# Tuning a nanobody against an archaeal THUMP domain

The target is the THUMP domain of a probable tRNA sulfurtransferase from Sulfurisphaera tokodaii.

Target sequence: KGDFSKLSKVFGIASFSPADVISFSKLQDIVDFVKNKYAEKVKGKKFAIRVRRVGKHNFTSLDAAKVIGSSLYPYSSGVDLENPEIEIHVDIRQDYAYVYDKV

Starting nanobody, numbered sequentially along the chain: QVQLQESGGGLVQAGGSLRLSCTTSGFTSSLKTVSWFRQAPGEEREFVGAIFIRLGSTYYADSVKGRFTISRDNAKNTFYLQMNSLKTEDTAVYYCAANYKRNTREADMDYWGQGTQVTVSS

Modelled complex:
């Protein structure tokens, strides 16, 4: 109880959020969900989008990262792929995706 | 060393278009981003947009998104800022900048051009 914050500081613990699982039929479905979930969370922060993709799609992981990142950029303080303050993960499968973040 | 030189500034009427160029020279192979910033008189310099060179990703400030487009001419080491639907609020000195990191942080820009004036009249 009393030492969790102290332990956290000593180890510099980064934490992942629980994942949301979403169904999609097109990339824009994922983009809309991620924008809705993270627009407030990226306010005042530098962020990065990390995409993994397994399956057959008409877009690449890079395509997805570009579009998702572009949709969030106006709400943020910028992009930093080296040292982001919030890292947004989108793990895309054939017709569903996991969406979570690391802080 | 890397040098950046902006060109293409000038006077244009509101609603018009203008294309700025940022020519890069010197040892440029390690650059990661090229960004555009602008500064109006009496204002702080503000981010306009950026391109991540290898990734091809582009990002824009909300005030210019949909009106401005960044592109690159690989053959000439030149980066462009196409500015459409210009407004009087777009009047500023426009700077290109580049860095060795994959970020849009103004403080991390390693090289800056001298700037080119864009004036949008009503």
């Amino acid at each position: 109880k009393g030492d969790f914050s102290k332990l956290s500081k000593v180890f510099g613990i980064a934490s992942f959020s629980p994942a949301d699982v979403i169904s999609f039929s097109k990339l824009q479905d994922i983009v809309d969900f991620v924008k809705n979930k993270y627009a407030e969370k990226v306010k005042g922060k530098k962020f990065a989008i990390r995409v993994r993709r397994v399956g057959k799609h008409n877009f690449t992981s890079l395509d997805a990262a570009k579009v998702i990142g572009s949709s969030l950029y106006p709400y943020s303080s910028g992009v930093d792929l080296e040292n982001p303050e919030i890292e947004i993960h989108v793990d895309i499968r054939q017709d569903y995706a996991y969406v979570y973040d690391k802080v | 060393q890397v040098q950046l030189q902006e060109s293409g500034g000038g006077l244009v009427q509101a609603g018009g278009s203008l294309r700025l160029s940022c020519t890069t020279s010197g040892f440029t192979s390690s650059l990661k981003t090229v960004s555009w910033f602008r500064q109006a008189p009496g204002e702080e310099r503000e981010f306009v947009g950026a391109i991540f060179i290898r990734l091809g990703s582009t990002y824009y400030a909300d005030s210019v998104k949909g009106r401005f487009t960044i592109s690159r001419d690989n053959a000439k080491n030149t980066f462009y800022l196409q500015m459409n639907s210009l407004k009087t609020e777009d009047t500023a000195v426009y700077y290109c900048a580049a860095n060795y990191k994959r970020n849009t942080r103004e403080a991390d820009m390693d090289y800056w051009g001298q700037g080119t004036q864009v004036t949008v009249s009503s």

Every structure and effect on binding here is a computed estimate, and none has been measured.

## CDR3 and the target's V79–E82 loop

The starting nanobody is the first template, meaning the best design so far. Its R102 packs against target L81 and E82, makes backbone hydrogen bonds to both, and forms a salt bridge with E82. Does R102W hurt binding?

Result: Yes, predicted binding falls sharply, and the mutant has no reliable pose on the target. Tryptophan cannot keep the salt bridge, and its bulk may also disturb the backbone pairing.

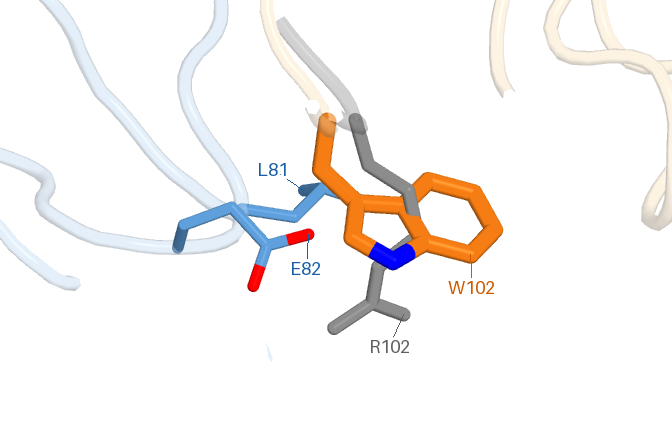
R102W overlaid on the template's pose near target L81 and E82, with the old side chain gray, the new one orange and target residues blue. Each close-up shows one of several predicted models, with close polar atoms joined by dashes; the description keeps to bonds found in a majority of the models.

Next door, binder N103 rests against target D80. How does binding shift, if at all, with N103Y?

Result: It is predicted to shift downward. The mutant's placement is uncertain, but an aromatic ring may be too large to lie so close to the target loop.

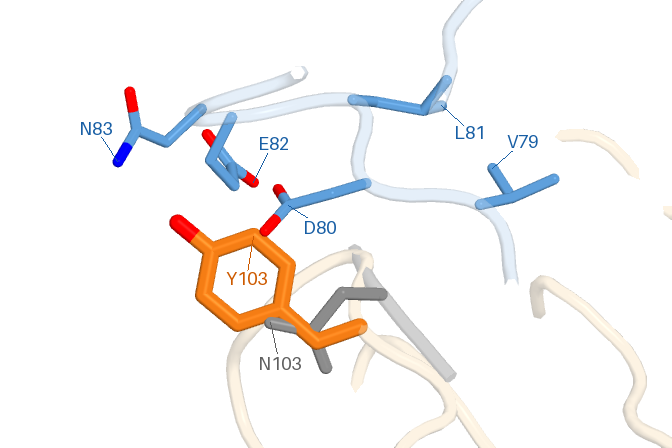
N103Y overlaid on the template's pose, with target V79, D80, L81, E82 and N83.

Binder S57, in CDR2, only grazes target K66, while binder R102 holds target L81 and E82. Where does the double mutant S57L, R102Y land relative to the template?

Result: Far below it in predicted binding, with no dependable pose. Losing the arginine's charge is again a plausible cause, though S57L may share the blame.

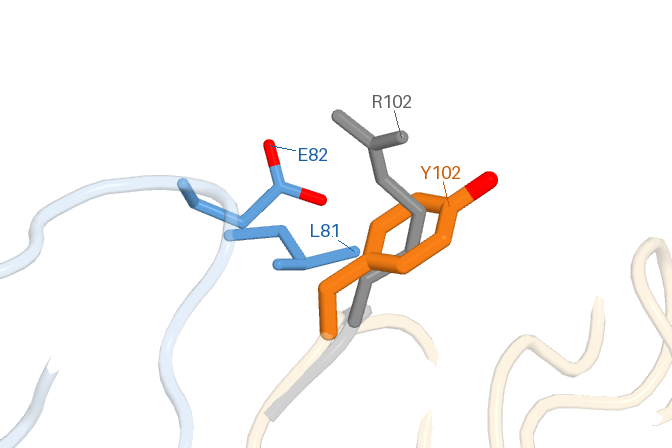
R102Y overlaid on the template's pose, with target L81 and E82.

Binder T104 hydrogen-bonds to target Y73 and to the backbone of target V79, and its own backbone pairs with V79 as well. Does T104F disrupt association with the target?

Result: Yes, modelled association is severely disrupted, leaving no trustworthy contacts to read. Phenylalanine has no hydroxyl for the side-chain hydrogen bonds and probably crowds the site.

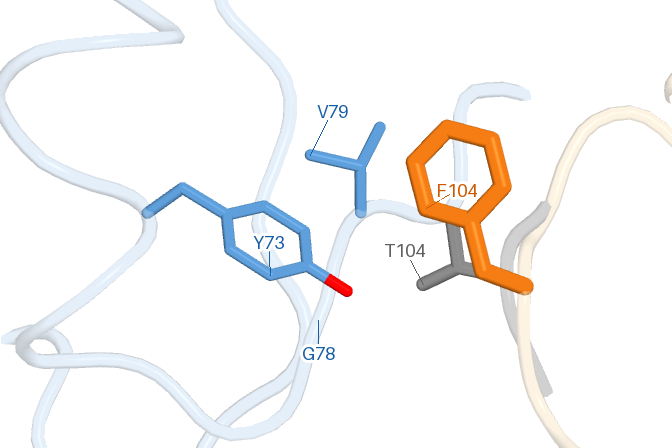
T104F overlaid on the template's pose, with target Y73, G78 and V79.

Beside binder T104 and its bonds to target Y73 and V79 sits binder R105, which forms a salt bridge with target D80 and presses against the positively charged target K46. Does T104V together with R105Y improve binding, or is the pair a liability?

Result: It is a predicted liability, and the pose is uncertain. Valine keeps threonine's shape without its hydroxyl, and tyrosine gives up the salt bridge, so either mutation could contribute.

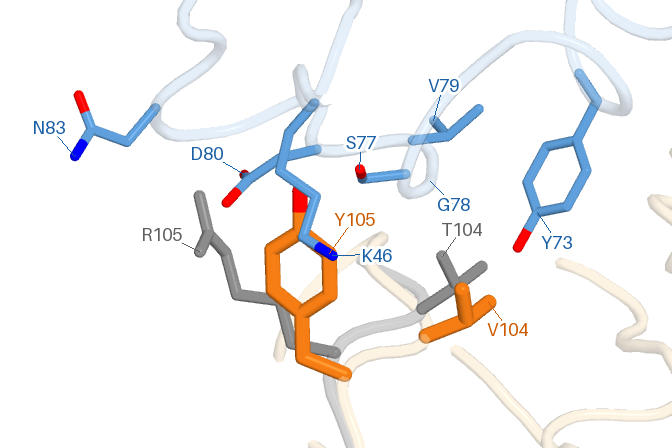
T104V and R105Y overlaid on the template's pose, with target residues including K46, Y73, V79 and D80.

Another pair replaces binder R102, the partner of target L81 and E82, and binder T104, the partner of target Y73 and V79. Where does R102I with T104L stand relative to the template?

Result: Far behind it in the prediction, with no settled placement. Hydrocarbon side chains supply neither the salt bridge nor the hydroxyl's bonds, which likely explains the combined loss.

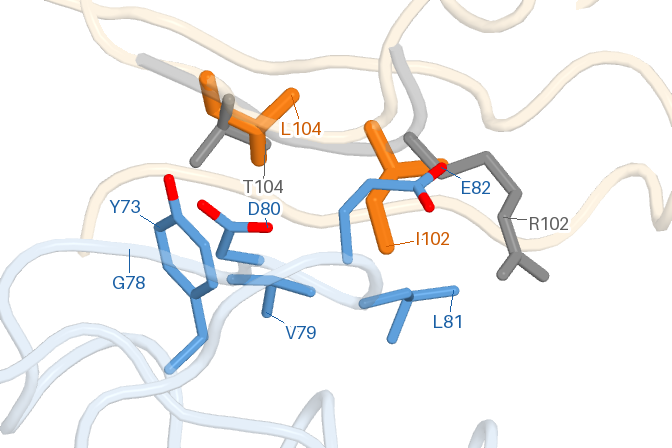
R102I and T104L overlaid on the template's pose, with target Y73 and G78 through E82.

## CDR2 and the basic residues of CDR3

Binder F52, in CDR2, lies against the hydrophobic target residues V79 and L81. Does F52Y hurt binding?

Result: Yes, predicted binding suffers greatly, and no convincing pose emerges. Tyrosine adds only a hydroxyl, which suggests that this greasy patch lacks either the room or a polar partner for it.

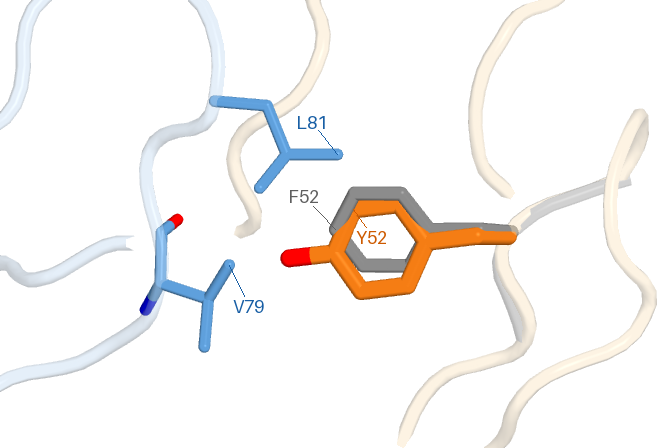
F52Y overlaid on the template's pose, with target V79 and L81.

Back in CDR3, binder R105 touches both the negative target D80 and the positive target K46. How does binding shift, if at all, with R105S?

Result: Predicted binding shifts strongly upward, and this mutant becomes the template. Binder S105 hydrogen-bonds to target K46, and binder D108 gains a salt bridge with that same lysine. Replacing a repulsion with two attractions apparently outweighs the lost bridge to target D80.

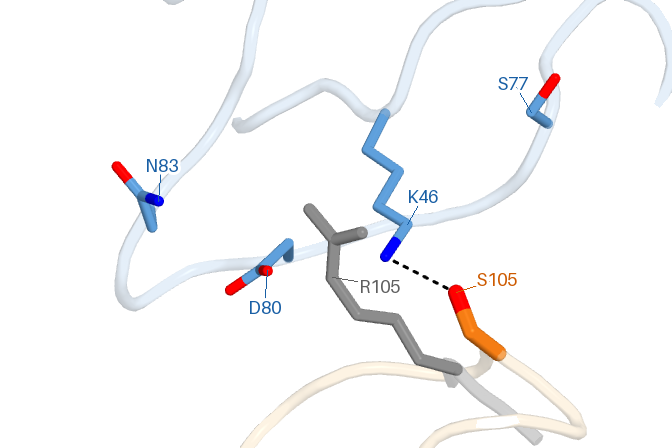
R105S, with target K46, S77, D80 and N83.

Binder K101 makes only glancing contact with target E82. Where does K101R land relative to the new template?

Result: About on par in predicted binding, so the template keeps K101. Arginine also just brushes target E82, and a swap that preserves charge at so slight a contact probably changes little.

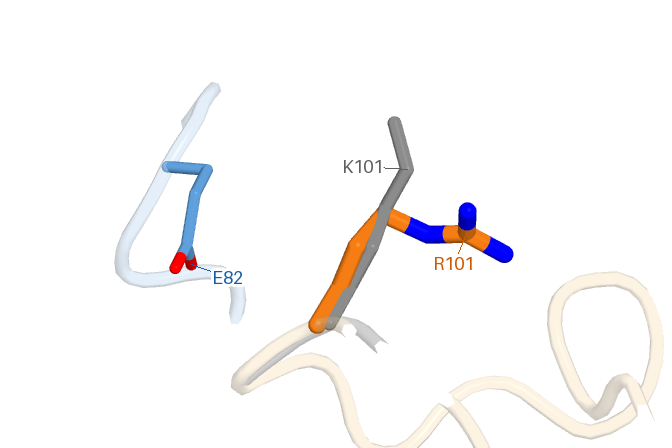
K101R, with target E82.

## The middle of CDR3

Binder N103 still leans on target D80. Does N103L disrupt association?

Result: Yes, predicted association is badly disrupted, and the mutant cannot be placed reliably. Leucine is close to asparagine in size, so bulk alone seems an incomplete explanation. Like tyrosine earlier, it may present too much nonpolar surface to the charged aspartate.

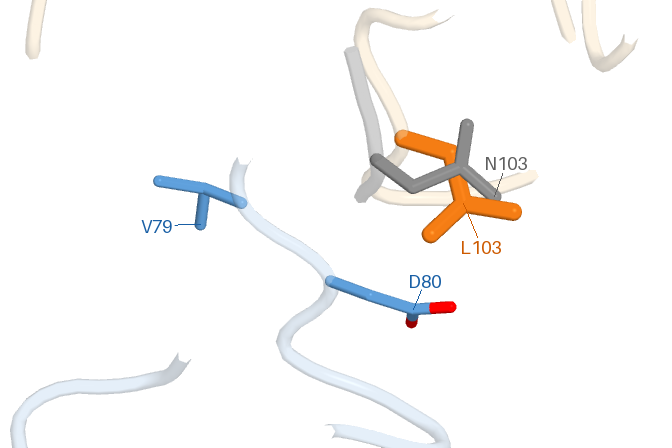
N103L overlaid on the template's pose, with target V79 and D80.

In this template, binder T104 packs against target Y73 in addition to its hydrogen bonds with Y73 and V79. Does T104S improve binding, or is it a liability?

Result: It is a major liability in the prediction, with no dependable pose. Serine keeps the hydroxyl, so threonine's methyl group appears to matter too, perhaps by touching the target's ring and holding the hydroxyl in position.

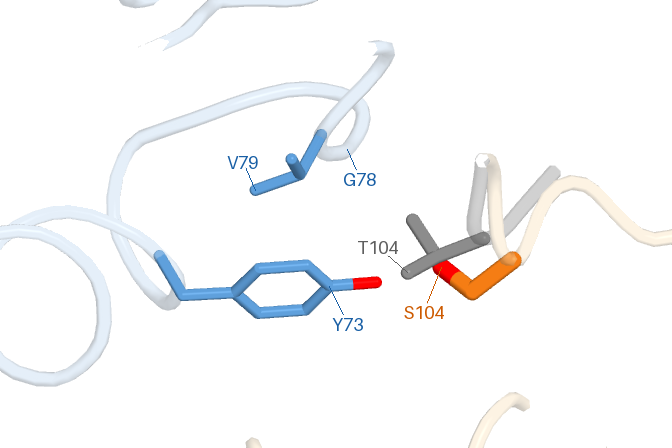
T104S overlaid on the template's pose, with target Y73, G78 and V79.

The same binder threonine, set between target Y73 and V79, can also be swapped for the largest side chain. Where does T104W stand relative to the template?

Result: Far behind it in computed binding. Its contacts are uncertain, but as with phenylalanine, the ring probably pushes the paired backbones apart.

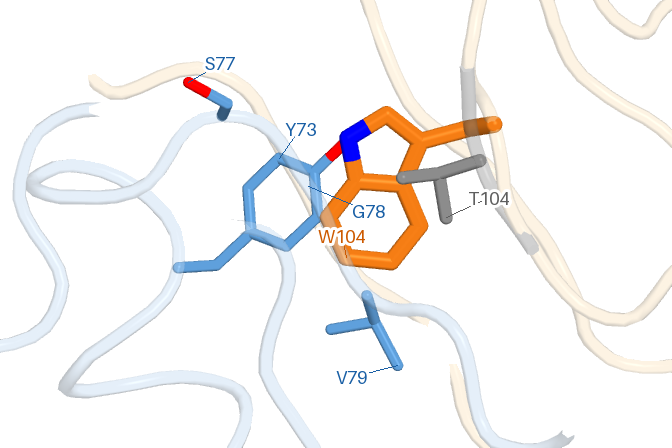
T104W overlaid on the template's pose, with target Y73, S77, G78 and V79.

In the binder, R102K keeps a positive charge facing target E82, while T104A trims the side chain that meets target Y73 and V79. Do the two together hurt binding?

Result: Yes, they hurt predicted binding severely, and no clear pose remains. Given how serine fares at binder position 104, alanine could account for the loss alone, so this pair cannot tell us whether lysine is tolerated at 102.

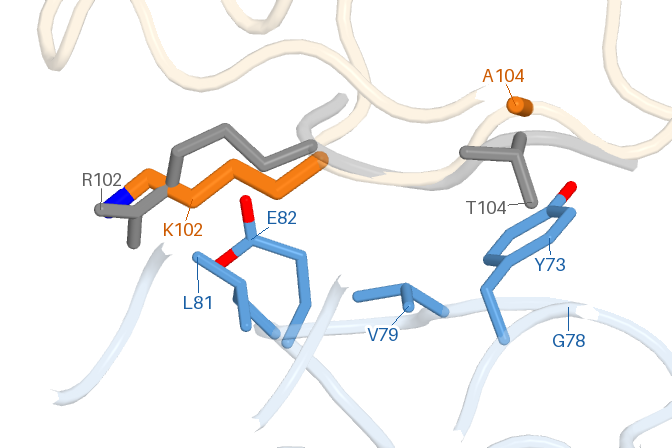
R102K and T104A overlaid on the template's pose, with target Y73, G78, V79, L81 and E82.

## Around target V79 and its neighbours

Binder F52 still covers target V79 and L81 with its ring. How does binding shift, if at all, with F52L?

Result: It shifts upward in the prediction, and F52L joins R105S in the template. Binder L52 packs against target L81 but no longer V79, so the contacts alone do not explain the gain. Together with the tyrosine result, it suggests that a smaller, fully nonpolar side chain fits more comfortably.

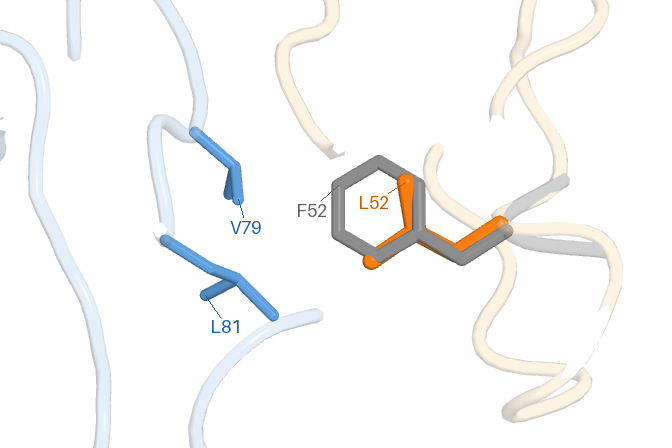
F52L, with target V79 and L81.

Binder T104 retains its hold on target Y73 and V79 in the updated template. Where does T104M land by comparison?

Result: Far below the template in predicted binding, with an unreliable pose. Methionine is flexible, but that presumably cannot make up for its extra length and missing hydroxyl.

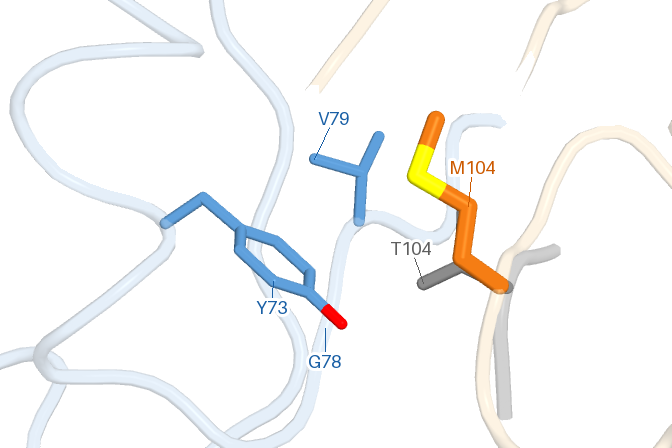
T104M, with target Y73, G78 and V79.

Binder Y100 has no lasting contact with the target, while binder N103 now hydrogen-bonds to target D80 as well as resting on it. Does Y100P with N103T disrupt association?

Result: No, predicted association is promoted, and both mutations enter the template. Binder P100 makes no steady contact either, and T103 packs against target D80 without the hydrogen bond. Elsewhere, binder S105 gains a hydrogen bond to the backbone of target S77, and binder D108 comes near the like-charged target D80.

Proline and the branched threonine both restrict backbone motion, so they may favor the bound shape of CDR3. Threonine is also small and polar, unlike leucine or tyrosine at 103. Neither mutation is tested alone, so the credit belongs to the pair.

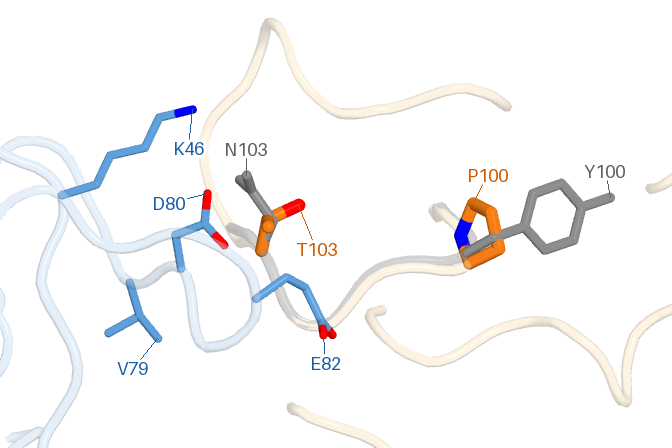
Y100P and N103T, with target K46, V79, D80 and E82.

Binder T104, still bonded to target Y73 and V79, can be exchanged for another polar residue. Does T104N improve binding, or is it a liability?

Result: It is a large predicted liability, and the mutant finds no convincing pose. Asparagine can form hydrogen bonds, but its amide probably has the wrong reach and shape to copy threonine's.

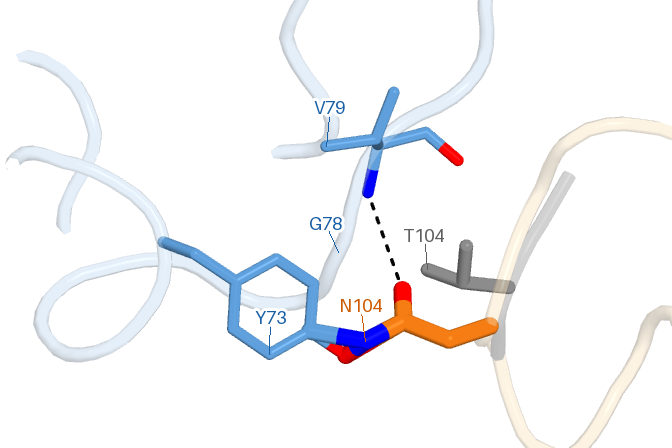
T104N, with target Y73, G78 and V79.

Binder S105 hydrogen-bonds to the backbone of target S77, and S105R restores the starting residue in a changed loop. Where does this mutant stand relative to the template?

Result: Behind it in predicted binding, so serine stays. The arginine packs against target K46 and S77, bringing two positive charges together, and binder D108 loses its salt bridge with K46. This mirrors R105S and supports charge repulsion as the explanation.

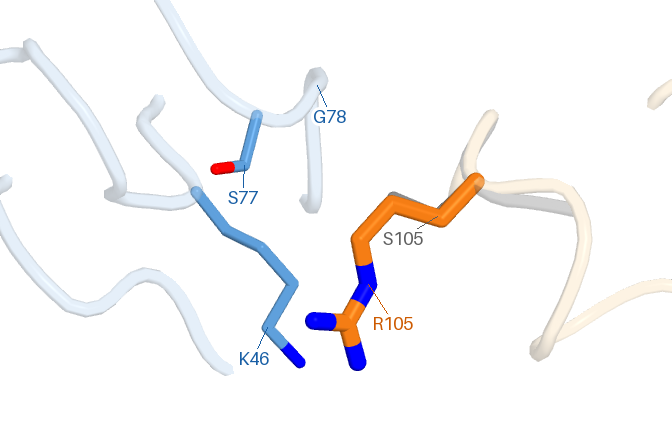
S105R, with target K46, S77 and G78.

## The whole interface

The best design carries F52L, Y100P, N103T and R105S. It has a confidently modelled interface and is predicted to bind far better than the start.

Final sequence: QVQLQESGGGLVQAGGSLRLSCTTSGFTSSLKTVSWFRQAPGEEREFVGAILIRLGSTYYADSVKGRFTISRDNAKNTFYLQMNSLKTEDTAVYYCAANPKRTTSEADMDYWGQGTQVTVSS

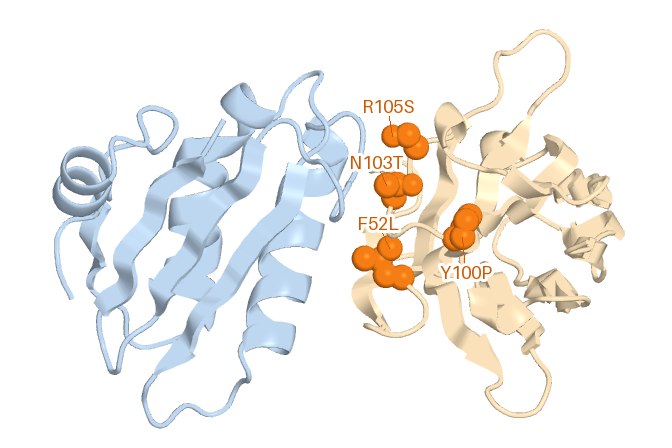
The whole final complex, with the target pale blue, the binder pale orange and the side chains that differ from the start as orange spheres.

The predictions favor a CDR3 that pairs backbone to backbone with target V79 and L81, anchored by binder positions 102 and 104. At 104 they favor threonine, whose hydroxyl and methyl both seem necessary, since smaller, larger and other polar replacements all fare poorly. At 102 they favor arginine facing target E82, although only tryptophan is tested there alone.

Around these anchors, the binder does best with a compact hydrophobic leucine at 52 against target L81, and a small polar threonine at 103 paired with proline at 100. Serine at 105 leaves target K46 available to binder D108, while 101 accepts lysine or arginine. Binder F47, L55, Y59, D62 and K65 contact the target's helical surface, but their importance is untested.

The predictions argue against tyrosine at binder position 52, bulky or greasy side chains at 103, giving up the polar anchors at 102 and 104, and a positive charge at 105 beside target K46.